Side-chain swaps in a nanobody modelled against phthalate dioxygenase reductase

The binder covered a surface made largely of loops, with a short stretch of strand and the edge of a helix, where acidic side chains lay alongside hydrophobic patches and exposed backbone. This surface belonged to phthalate dioxygenase reductase from Actinomycetes, of which the sequence may represent only one domain. All structures and all effects on binding were computed, and none was measured.

Target sequence: MSSTKPETTGNGTGNKPFSVYLALSEKEYEVPADKSILKVLEEAGESVISSCQEGTCGTCETPVLSGTVDHRCRVLDDEEREANDTMMICVSRACGNRLELDM

Starting nanobody (VHH) sequence: QVQLVESGGRLVQTGGSLRLSCAASGDIDSIFMEGWFRQAPGKEREFVAAIRWKYSRPYYADSVAGRFTISRDNAKNTVALQMNSLKPEDTAIYYCAARTTGYYGLEYNYWGQGTQVTVSS

This is the structural model for those sequences.
Amino acid sequence: MSSTKPETTGNGTGNKPFSVYLALSEKEYEVPADKSILKVLEEAGESVISSCQEGTCGTCETPVLSGTVDHRCRVLDDEEREANDTMMICVSRACGNRLELDM
Amino acid sequence: QVQLVESGGRLVQTGGSLRLSCAASGDIDSIFMEGWFRQAPGKEREFVAAIRWKYSRPYYADSVAGRFTISRDNAKNTVALQMNSLKPEDTAIYYCAARTTGYYGLEYNYWGQGTQVTVSS
Repeated sequence: MSSTKPETTGNGTGNKPFSVYLALSEKEYEVPADKSILKVLEEAGESVISSCQEGTCGTCETPVLSGTVDHRCRVLDDEEREANDTMMICVSRACGNRLELDM
Repeated sequence: QVQLVESGGRLVQTGGSLRLSCAASGDIDSIFMEGWFRQAPGKEREFVAAIRWKYSRPYYADSVAGRFTISRDNAKNTVALQMNSLKPEDTAIYYCAARTTGYYGLEYNYWGQGTQVTVSS
């Protein structure tokens, strides 16, 4: 994993699984390397995104209660990323093993 | 609870401009995202624009990007939608909506009554 990374395009093949805890629902889910948080929650029947079909409306933006976000979106600036209090669950992941969301 | 009241909808000519306003009251500290949706006759309600309350970061549907601007006035707890280069396709009832923290879903859970925008050819 520590070899010549510059020629590797990050398309999710280097993703690691992690868990996400939905604090209001009191449910925990495993997010595998090949699925987004959003996709996992949709498949589980959680009440996620029904008003935006195009991924441009900020609908997947979710408050983060704990855990460090691996920001993969292009919308948040450096200050917002460093604050670590929100994330785009359609594309972003965890740096560690677990995130806790205000859901 | 949050209450939202829209204003500013009217008849305008193609190529014209119009500014909509949404006043928020009640538990406004809970607002995470506030935005605008629209619904034309016989169509489903569709996203137009939203603004992240804390950071004032805007989001736009592709169909309005570059023509519409959403902005927030913290002092008056209002969100405005400046609509330029209007087309007949923009004719719809425009709804202000808010999504609050501490809510299960990711959907907008508070809605205004709507304001009619009509763009004549």

Residues were numbered sequentially along each chain, without an antibody numbering scheme. Each round introduced swaps into the template, meaning the best design so far, and was judged against it. Swaps always refer to the binder.

Round 1 made G102D/G105D/L106A in CDR3. Gly102 had a backbone hydrogen bond to target Asp102, and Gly105 grazed target Ser47. Leu106 paired its backbone with Ser47 and packed against target Val48, Ile89 and Met103. Predicted affinity decreased sharply, and the variant could not be placed with confidence. Shortening the leucine probably cost hydrophobic packing, and a new carboxylate near the target's Asp102 may have been repelled.

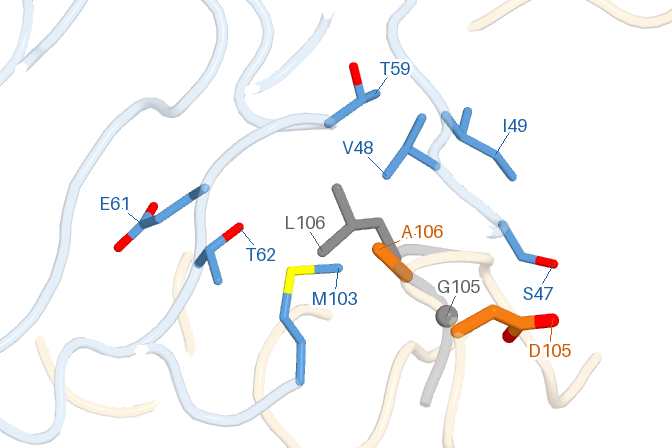
L106A and G105D near target Ser47, Val48 and Met103, with old side chains gray, new ones orange and target residues blue. Each close-up shows one of several predicted models, with close polar atoms joined by dashes; the text counts only contacts that most of the models share.

Round 2 tried R57W/Y103F. In CDR2, Arg57 formed salt bridges with target Glu61 and Glu80 and lay against Val75 and Leu76; in CDR3, Tyr103 only brushed target Leu24, Asp102 and Met103. The modelled interaction became much weaker. Trp57 retained only packing on Val75, and Phe103 stayed peripheral. Loss of a positive charge among acidic residues was the likelier cause.

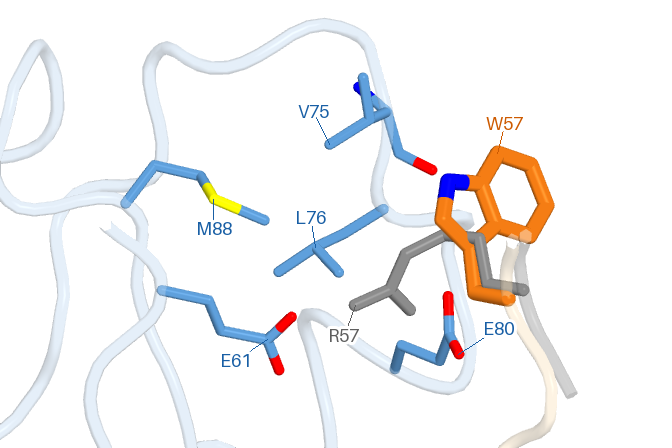
R57W with target Glu61, Val75, Leu76 and Glu80.

In round 3, R99N/G102E/L106F replaced Arg99, which hydrogen-bonded to the backbone of target Glu61, along with Gly102 beside target Asp102 and Leu106 in its hydrophobic patch. The combination was computed to be highly unfavorable and gave no reliable pose. Asparagine may have been too short, glutamate wrongly charged or phenylalanine too bulky, but these effects could not be separated.

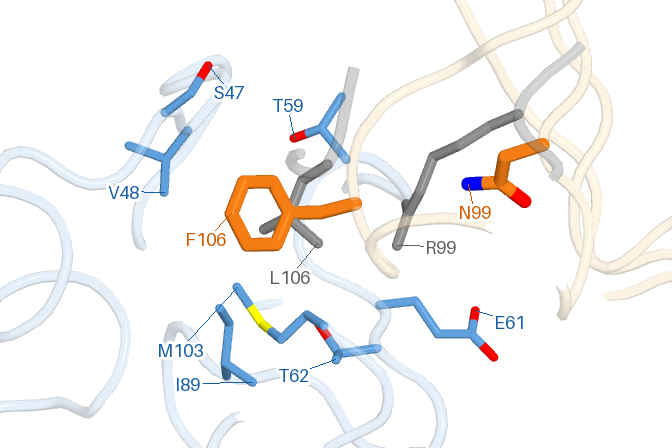
L106F and R99N with target Val48, Glu61, Ile89 and Met103.

Round 4 introduced E107D/Y108K in CDR3, where Glu107 made only glancing contact with target Ser47 and Tyr108 had no stable partner on the target. These swaps were expected to hurt severely, and no dependable complex emerged. The original contacts did not explain this, although Tyr108 might have supported the shape of the loop.

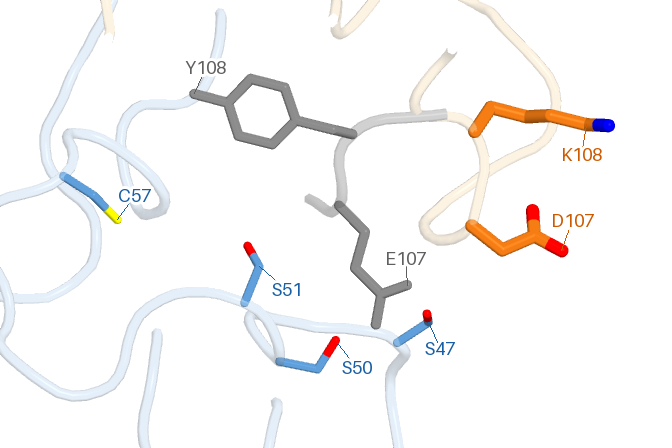
E107D and Y108K overlaid on the template's pose, near target Ser47, Ser50 and Ser51.

Round 5 combined A50Y/R57H in CDR2, changing an alanine with no persistent target contact and the arginine that bridged to target Glu61 and Glu80. Predicted affinity fell steeply. Tyr50 reached target Cys57 and Gly58, while His57 hydrogen-bonded to the Val75 backbone and rested on Glu80 without a salt bridge. Binder Arg52 picked up Glu80, but Phe32 and Tyr59 lost packing. A mostly neutral histidine probably substituted poorly for arginine, and the tyrosine may have displaced its neighbors.

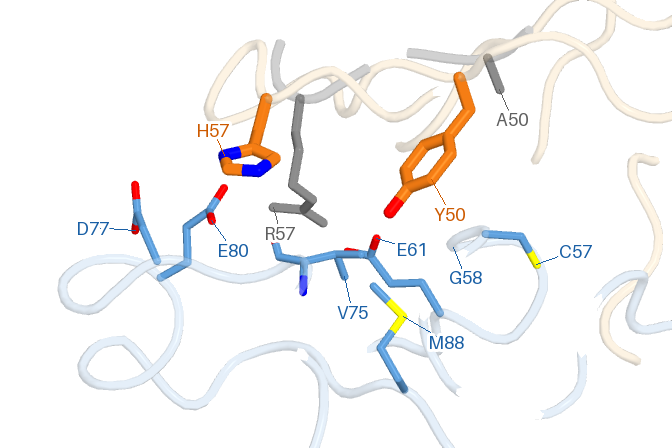
R57H and A50Y with target Cys57, Gly58, Val75 and Glu80.

For round 6, the swaps were F32K/R52L. Phe32 in CDR1 lay across the target strand at Glu61, Thr62 and Pro63, and Arg52 in CDR2 formed a salt bridge with Glu61. The modelled interaction weakened greatly, leaving the binder's position uncertain. Removing both an aromatic face and a countercharge plausibly undermined recognition of this strand.

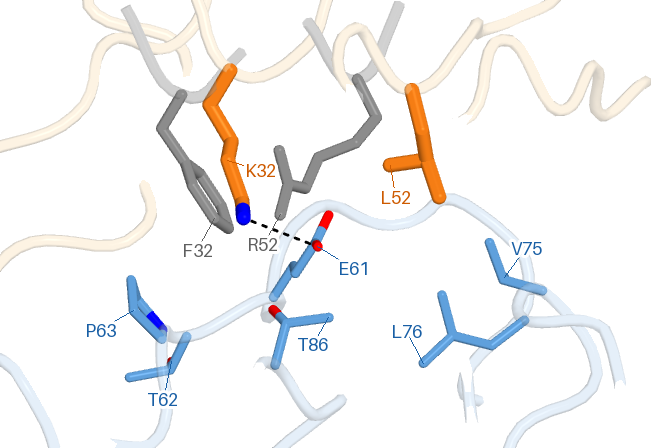
R52L and F32K with target Glu61, Thr62 and Pro63.

Round 7 tested T101Y/Y104Q in CDR3. Thr101 skimmed target Pro63 and Asp102, while Tyr104 packed against target Leu24 and Ser25. Predicted affinity increased, and the variant became the template. Tyr101 packed on Pro63, Gln104 kept Leu24 and hydrogen-bonded to Ser25, and binder Phe32 gained contact with target Thr86. Aromatic rings pair well with proline, and an amide suits a serine hydroxyl, so either swap could have contributed.

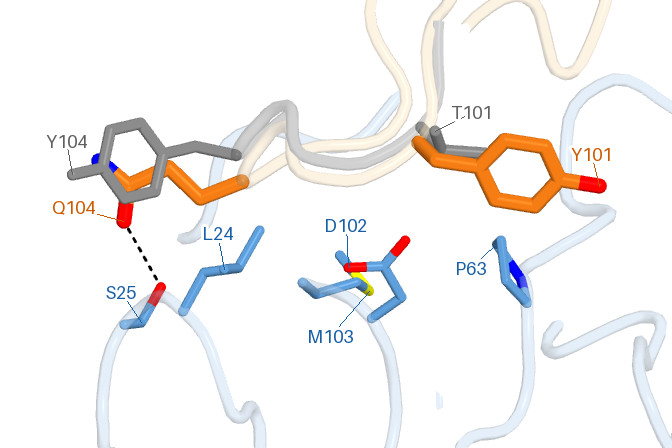
Y104Q and T101Y with target Leu24, Ser25 and Pro63.

Round 8 applied G105T/E107Q. Gly105 lightly touched target Ser47 and Met103, and Glu107 now hydrogen-bonded to Ser47 and lay against Ile49. The modelled interaction was essentially unchanged, so the template was retained. Thr105 packed on Ser47, whereas Gln107 had no lasting contact; the gain and loss may have cancelled.

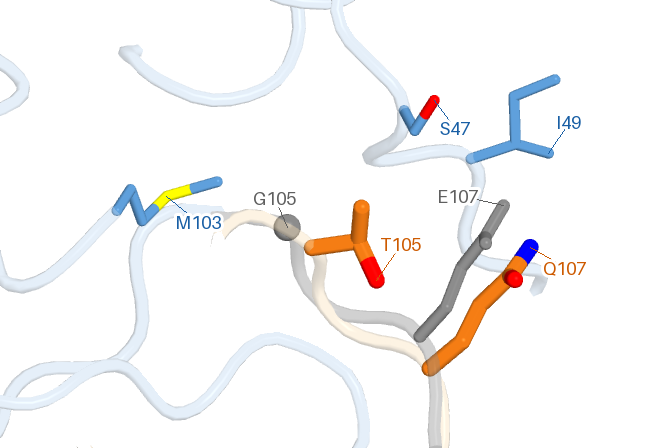
E107Q and G105T with target Ser47, Ile49 and Met103.

Round 9 paired Y55H/G105S, altering a CDR2 tyrosine that rested on target Glu80 and the glycine beside target Ser47. The pair was computed to be favorable and was carried forward. His55 only grazed Glu79 and Glu80, but Ser105 hydrogen-bonded to the Ser47 backbone. Binder Arg52 gained a salt bridge to Glu80 and Arg99 a hydrogen bond to the target's Thr59 backbone, while Leu106 lost Ile89 and Glu107 lost its bond to Ser47. The small hydroxyl side chain may have suited the exposed backbone, and the smaller ring may have opened access to Glu80.

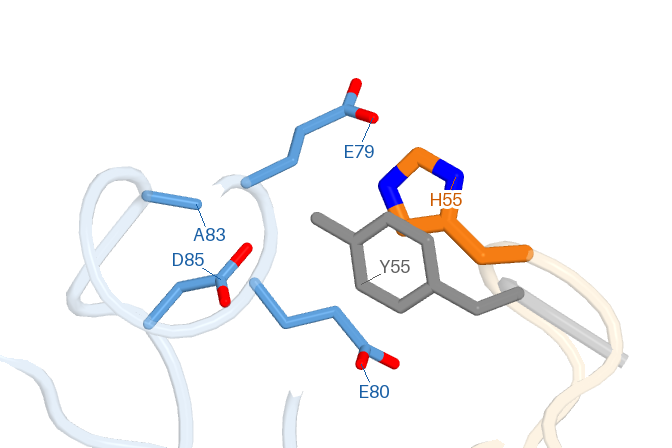
Y55H with target Glu79, Glu80 and Asp85.

In round 10, T100S/E107Y changed Thr100, which had no regular target contact, and Glu107, by now only brushing target Ile49. Predicted affinity stayed about level, and neither swap was kept. Ser100 remained unengaged, Tyr107 packed on Ser47 and Ile49, and binder Gln104 and Leu106 gained packing on target Met103 and Cys60, respectively. The contacts did not reveal why this brought no net benefit.

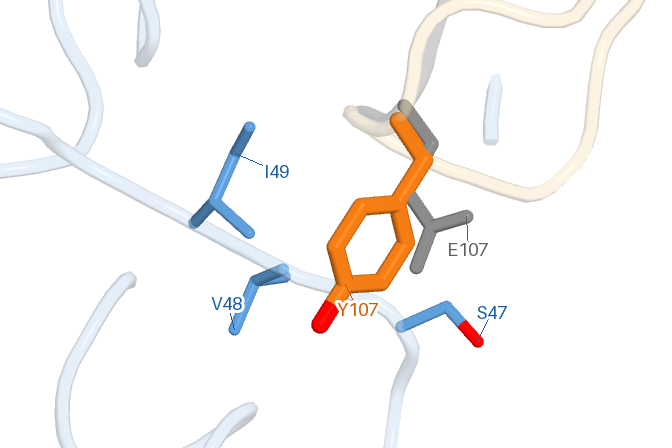
E107Y with target Ser47, Val48 and Ile49.

Round 11 made S56G/Y101S/S105Y. Ser56 in CDR2 did not consistently touch the target, Tyr101 covered target Pro63, and Ser105 bonded to the target's Ser47 backbone. The modelled interaction became far weaker. Gly56 stayed out of contact, Ser101 merely skimmed Asp102, and Tyr105 packed on Ser47 without the hydrogen bond. Binder Arg52 and Lys54 also lost their bridges to target Glu80 and Asp85. Uncovering the proline and crowding position 105 were both plausible causes.

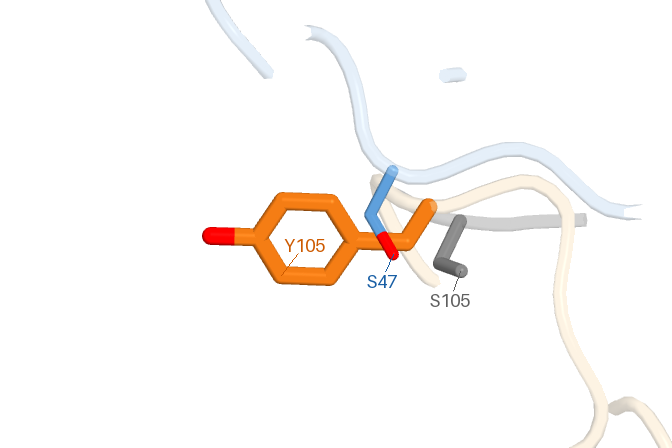
S105Y beside target Ser47.

Round 12 examined H55Y/R57M. His55 sat at the fringe of target Glu79 and Glu80. Arg57 formed salt bridges with target Asp77 and Glu80, bonded to the Val75 backbone and packed on Leu76. The swaps were expected to hurt considerably. Tyr55 returned to Glu80, binder Arg52 lost its bridge there, and Met57 made only faint contact with Val75 and Glu80. Methionine offered length without charge or hydrogen-bond donors, which probably left this acidic patch poorly matched.

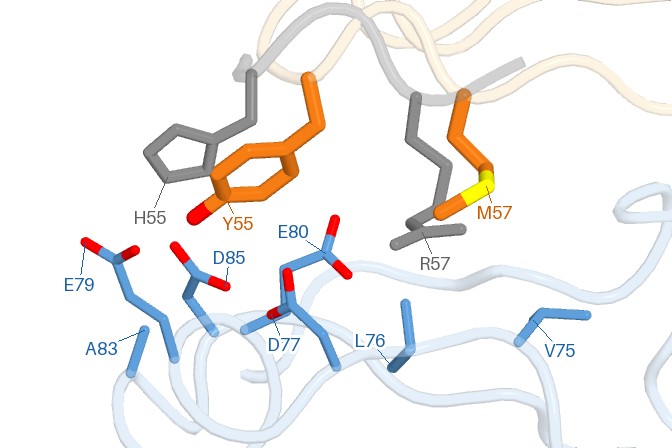
R57M and H55Y with target Val75, Asp77 and Glu80.

Round 13 introduced K54R/Y59I in CDR2. Lys54 formed a salt bridge with target Asp85; Tyr59 packed on target Cys57, Gly58, Val75 and Met88 and hydrogen-bonded to Glu61. A large decrease in affinity was predicted. Arg54 found no stable partner despite keeping the charge, Ile59 retained only Cys57 and Gly58, and binder Arg57 lost its bridge to Asp77. Isoleucine lacked the reach and hydroxyl of tyrosine, which likely accounted for part of the loss.

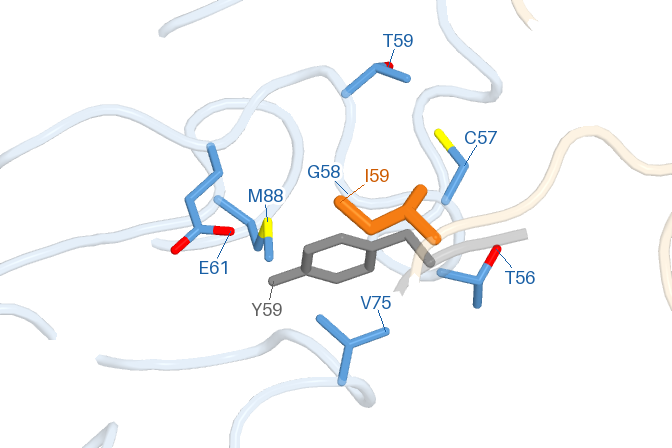
Y59I with target Cys57, Gly58, Glu61, Val75 and Met88.

Round 14 brought together M33Q/S56D/E107Y. Met33 in CDR1 packed against target Glu61, Ser56 had no settled contact, and Glu107 grazed target Ile49. The modelled interaction grew stronger, making this the new template. Gln33 hydrogen-bonded to Glu61 and the Gly58 backbone, Asp56 remained unengaged, and Tyr107 packed on Ser47 and Ile49. Binder Tyr59, Gln104 and Leu106 gained packing, while Arg57 lost some. Because E107Y had brought no net gain alongside T100S, the better polar match of Gln33 was an attractive explanation, although it was never isolated.

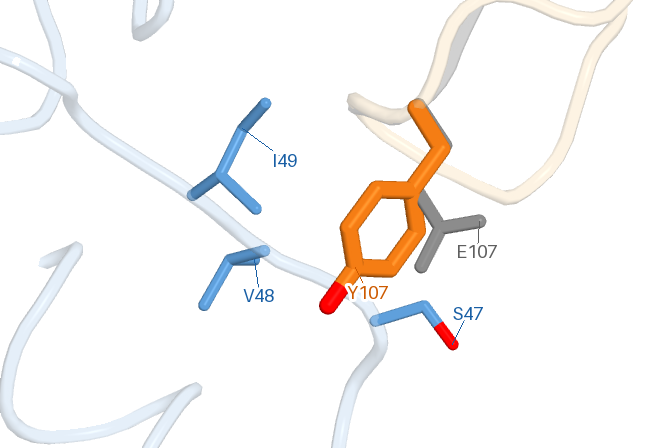
E107Y alongside target Ser47, Val48 and Ile49.

Round 15 tried F32P/Y107K, replacing the rings that lay on target Glu61, Thr62 and Pro63 and on target Ser47 and Ile49, respectively. The result was computed to be strongly unfavorable, with no trustworthy pose. As with F32K, loss of aromatic cover over the strand was a likely factor, and proline may also have distorted CDR1.

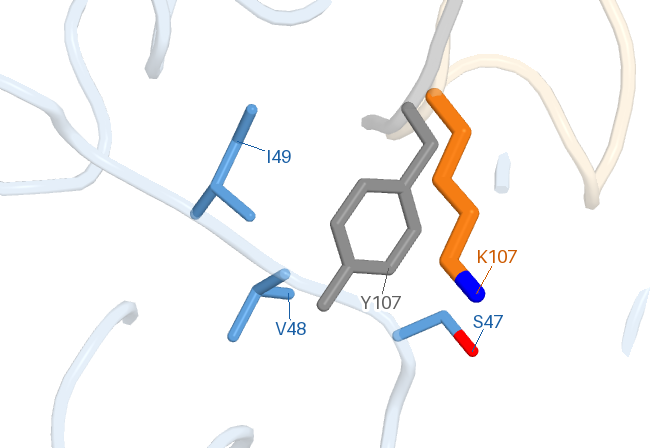
Y107K overlaid on the template's pose, near target Ser47, Val48 and Ile49.

In round 16, Y103F/L106N altered Tyr103, still marginal to target Leu24, Asp102 and Met103, and Leu106, which paired with the Ser47 backbone and packed on target Val48, Ile49, Cys60 and Met103. Predicted affinity decreased. Phe103 made the same faint contacts as before. Asn106 kept Val48 and Ile49 and bonded to the Ile49 backbone, but lost Cys60, Met103 and the Ser47 pairing. A polar amide was probably a poor fit for this hydrophobic patch.

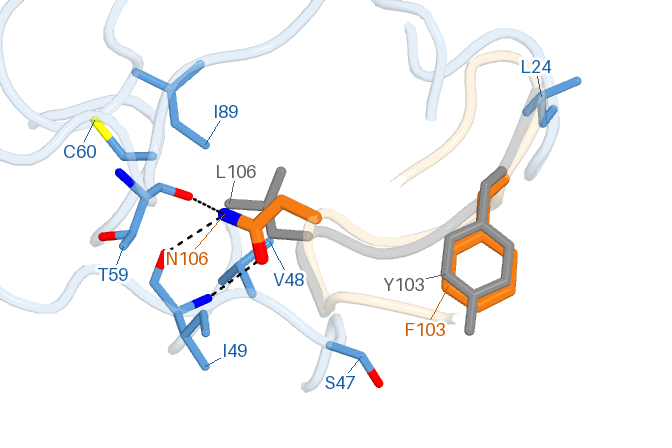
L106N and Y103F with target Leu24, Val48, Ile49 and Cys60.

Round 17 tested H55R/R57K. His55 brushed target Glu80, while Arg57 bonded to the target's Val75 backbone and bridged to Asp77 and Glu80. The modelled interaction became weaker. Lys57 held Val75 and Glu80 but not Asp77. Arg55 formed a salt bridge with target Asp85, while binder Lys54 lost that partner and Arg52 lost Glu80. The added charge seemed to compete with its neighbors, and lysine apparently could not span the site as arginine's broad guanidinium group had.

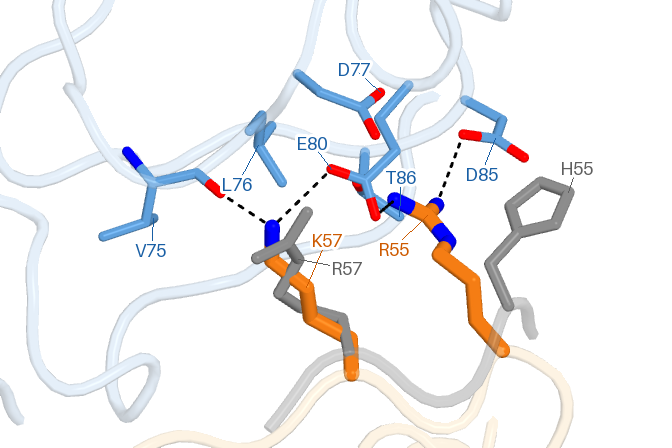
R57K and H55R with target Val75, Asp77, Glu80 and Asp85.

Round 18 made Y101P/Y103K, exchanging the tyrosine on target Pro63 and the one bordering target Leu24, Asp102 and Met103. These swaps were expected to hurt greatly, and the complex could not be modelled confidently. Proline removed the aromatic ring and may have bent CDR3, though the lysine could also have contributed.

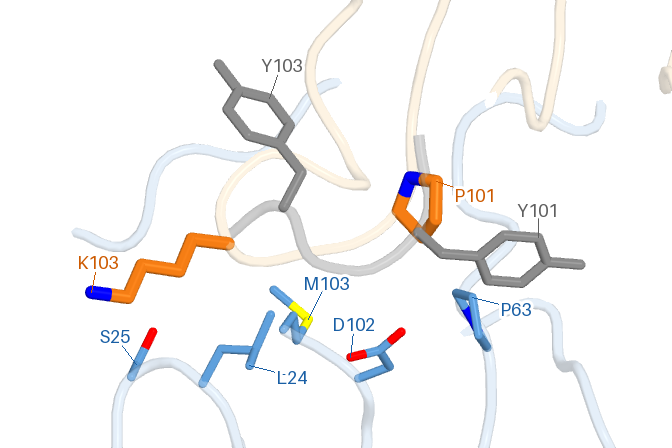
Y103K and Y101P with target Leu24, Pro63, Asp102 and Met103.

Round 19 combined K54R/Y101H, changing the lysine paired with target Asp85 and the tyrosine packed on target Pro63. Predicted affinity dropped markedly, and no reliable pose was obtained. Histidine may have covered the proline less well, but K54R had also featured in an earlier large loss, so neither swap could be singled out.

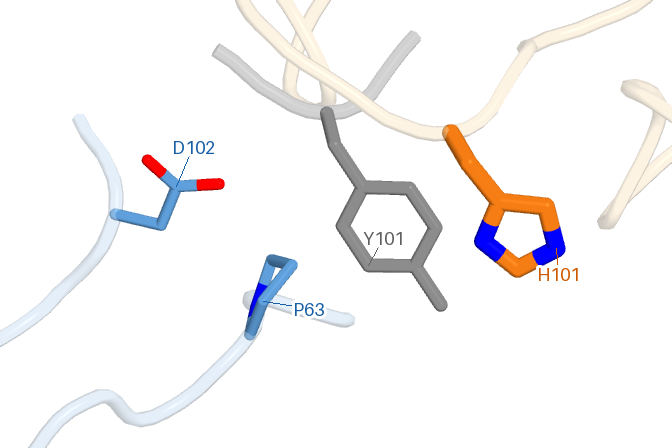
Y101H with target Pro63 and Asp102.

The best design overall was that of round 14, carrying M33Q/Y55H/S56D/T101Y/Y104Q/G105S/E107Y. Its modelled interaction was much stronger than that of the starting nanobody, and its interface was predicted with confidence.

Final sequence: QVQLVESGGRLVQTGGSLRLSCAASGDIDSIFQEGWFRQAPGKEREFVAAIRWKHDRPYYADSVAGRFTISRDNAKNTVALQMNSLKPEDTAIYYCAARTYGYQSLYYNYWGQGTQVTVSS

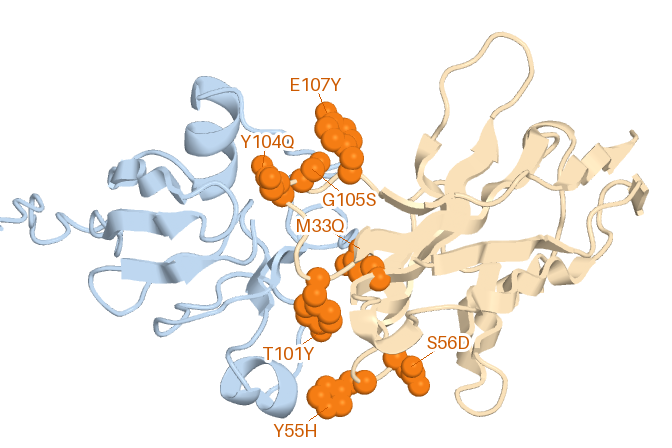
The whole final complex, with the target pale blue, the binder pale orange and side chains that differ from the start as orange spheres.

Since swaps were always made in groups, preferences at single positions remained inferences. Around target Glu61, the predictions favored polar partners from binder Gln33, Arg52, Tyr59 and Arg99, with aromatic Phe32 and Tyr101 covering the strand at Pro63. Framework Phe47 added packing on target Cys57 and Thr59. For target Asp77, Glu80 and Asp85, they favored well-placed positive charges from Arg52, Lys54 and especially Arg57, for which no variant with a substitute held up. Along target Ser47 to Ile49, they favored a small hydrogen-bonding Ser105 and an aliphatic Leu106, with Tyr107 accommodated beside them and Gln104 lying against target Leu24 and Met103.

The predictions argued against removing the aromatic side chains at binder positions 32, 59 and 101, replacing Gly102 with an acid next to target Asp102, placing a bulky or acidic residue at 105, or making position 106 smaller, aromatic or polar. Even swaps that kept a charge, such as K54R and R57K, appeared only in variants with lower predicted affinity, suggesting that this surface called for the right side-chain shape as well as the right charge.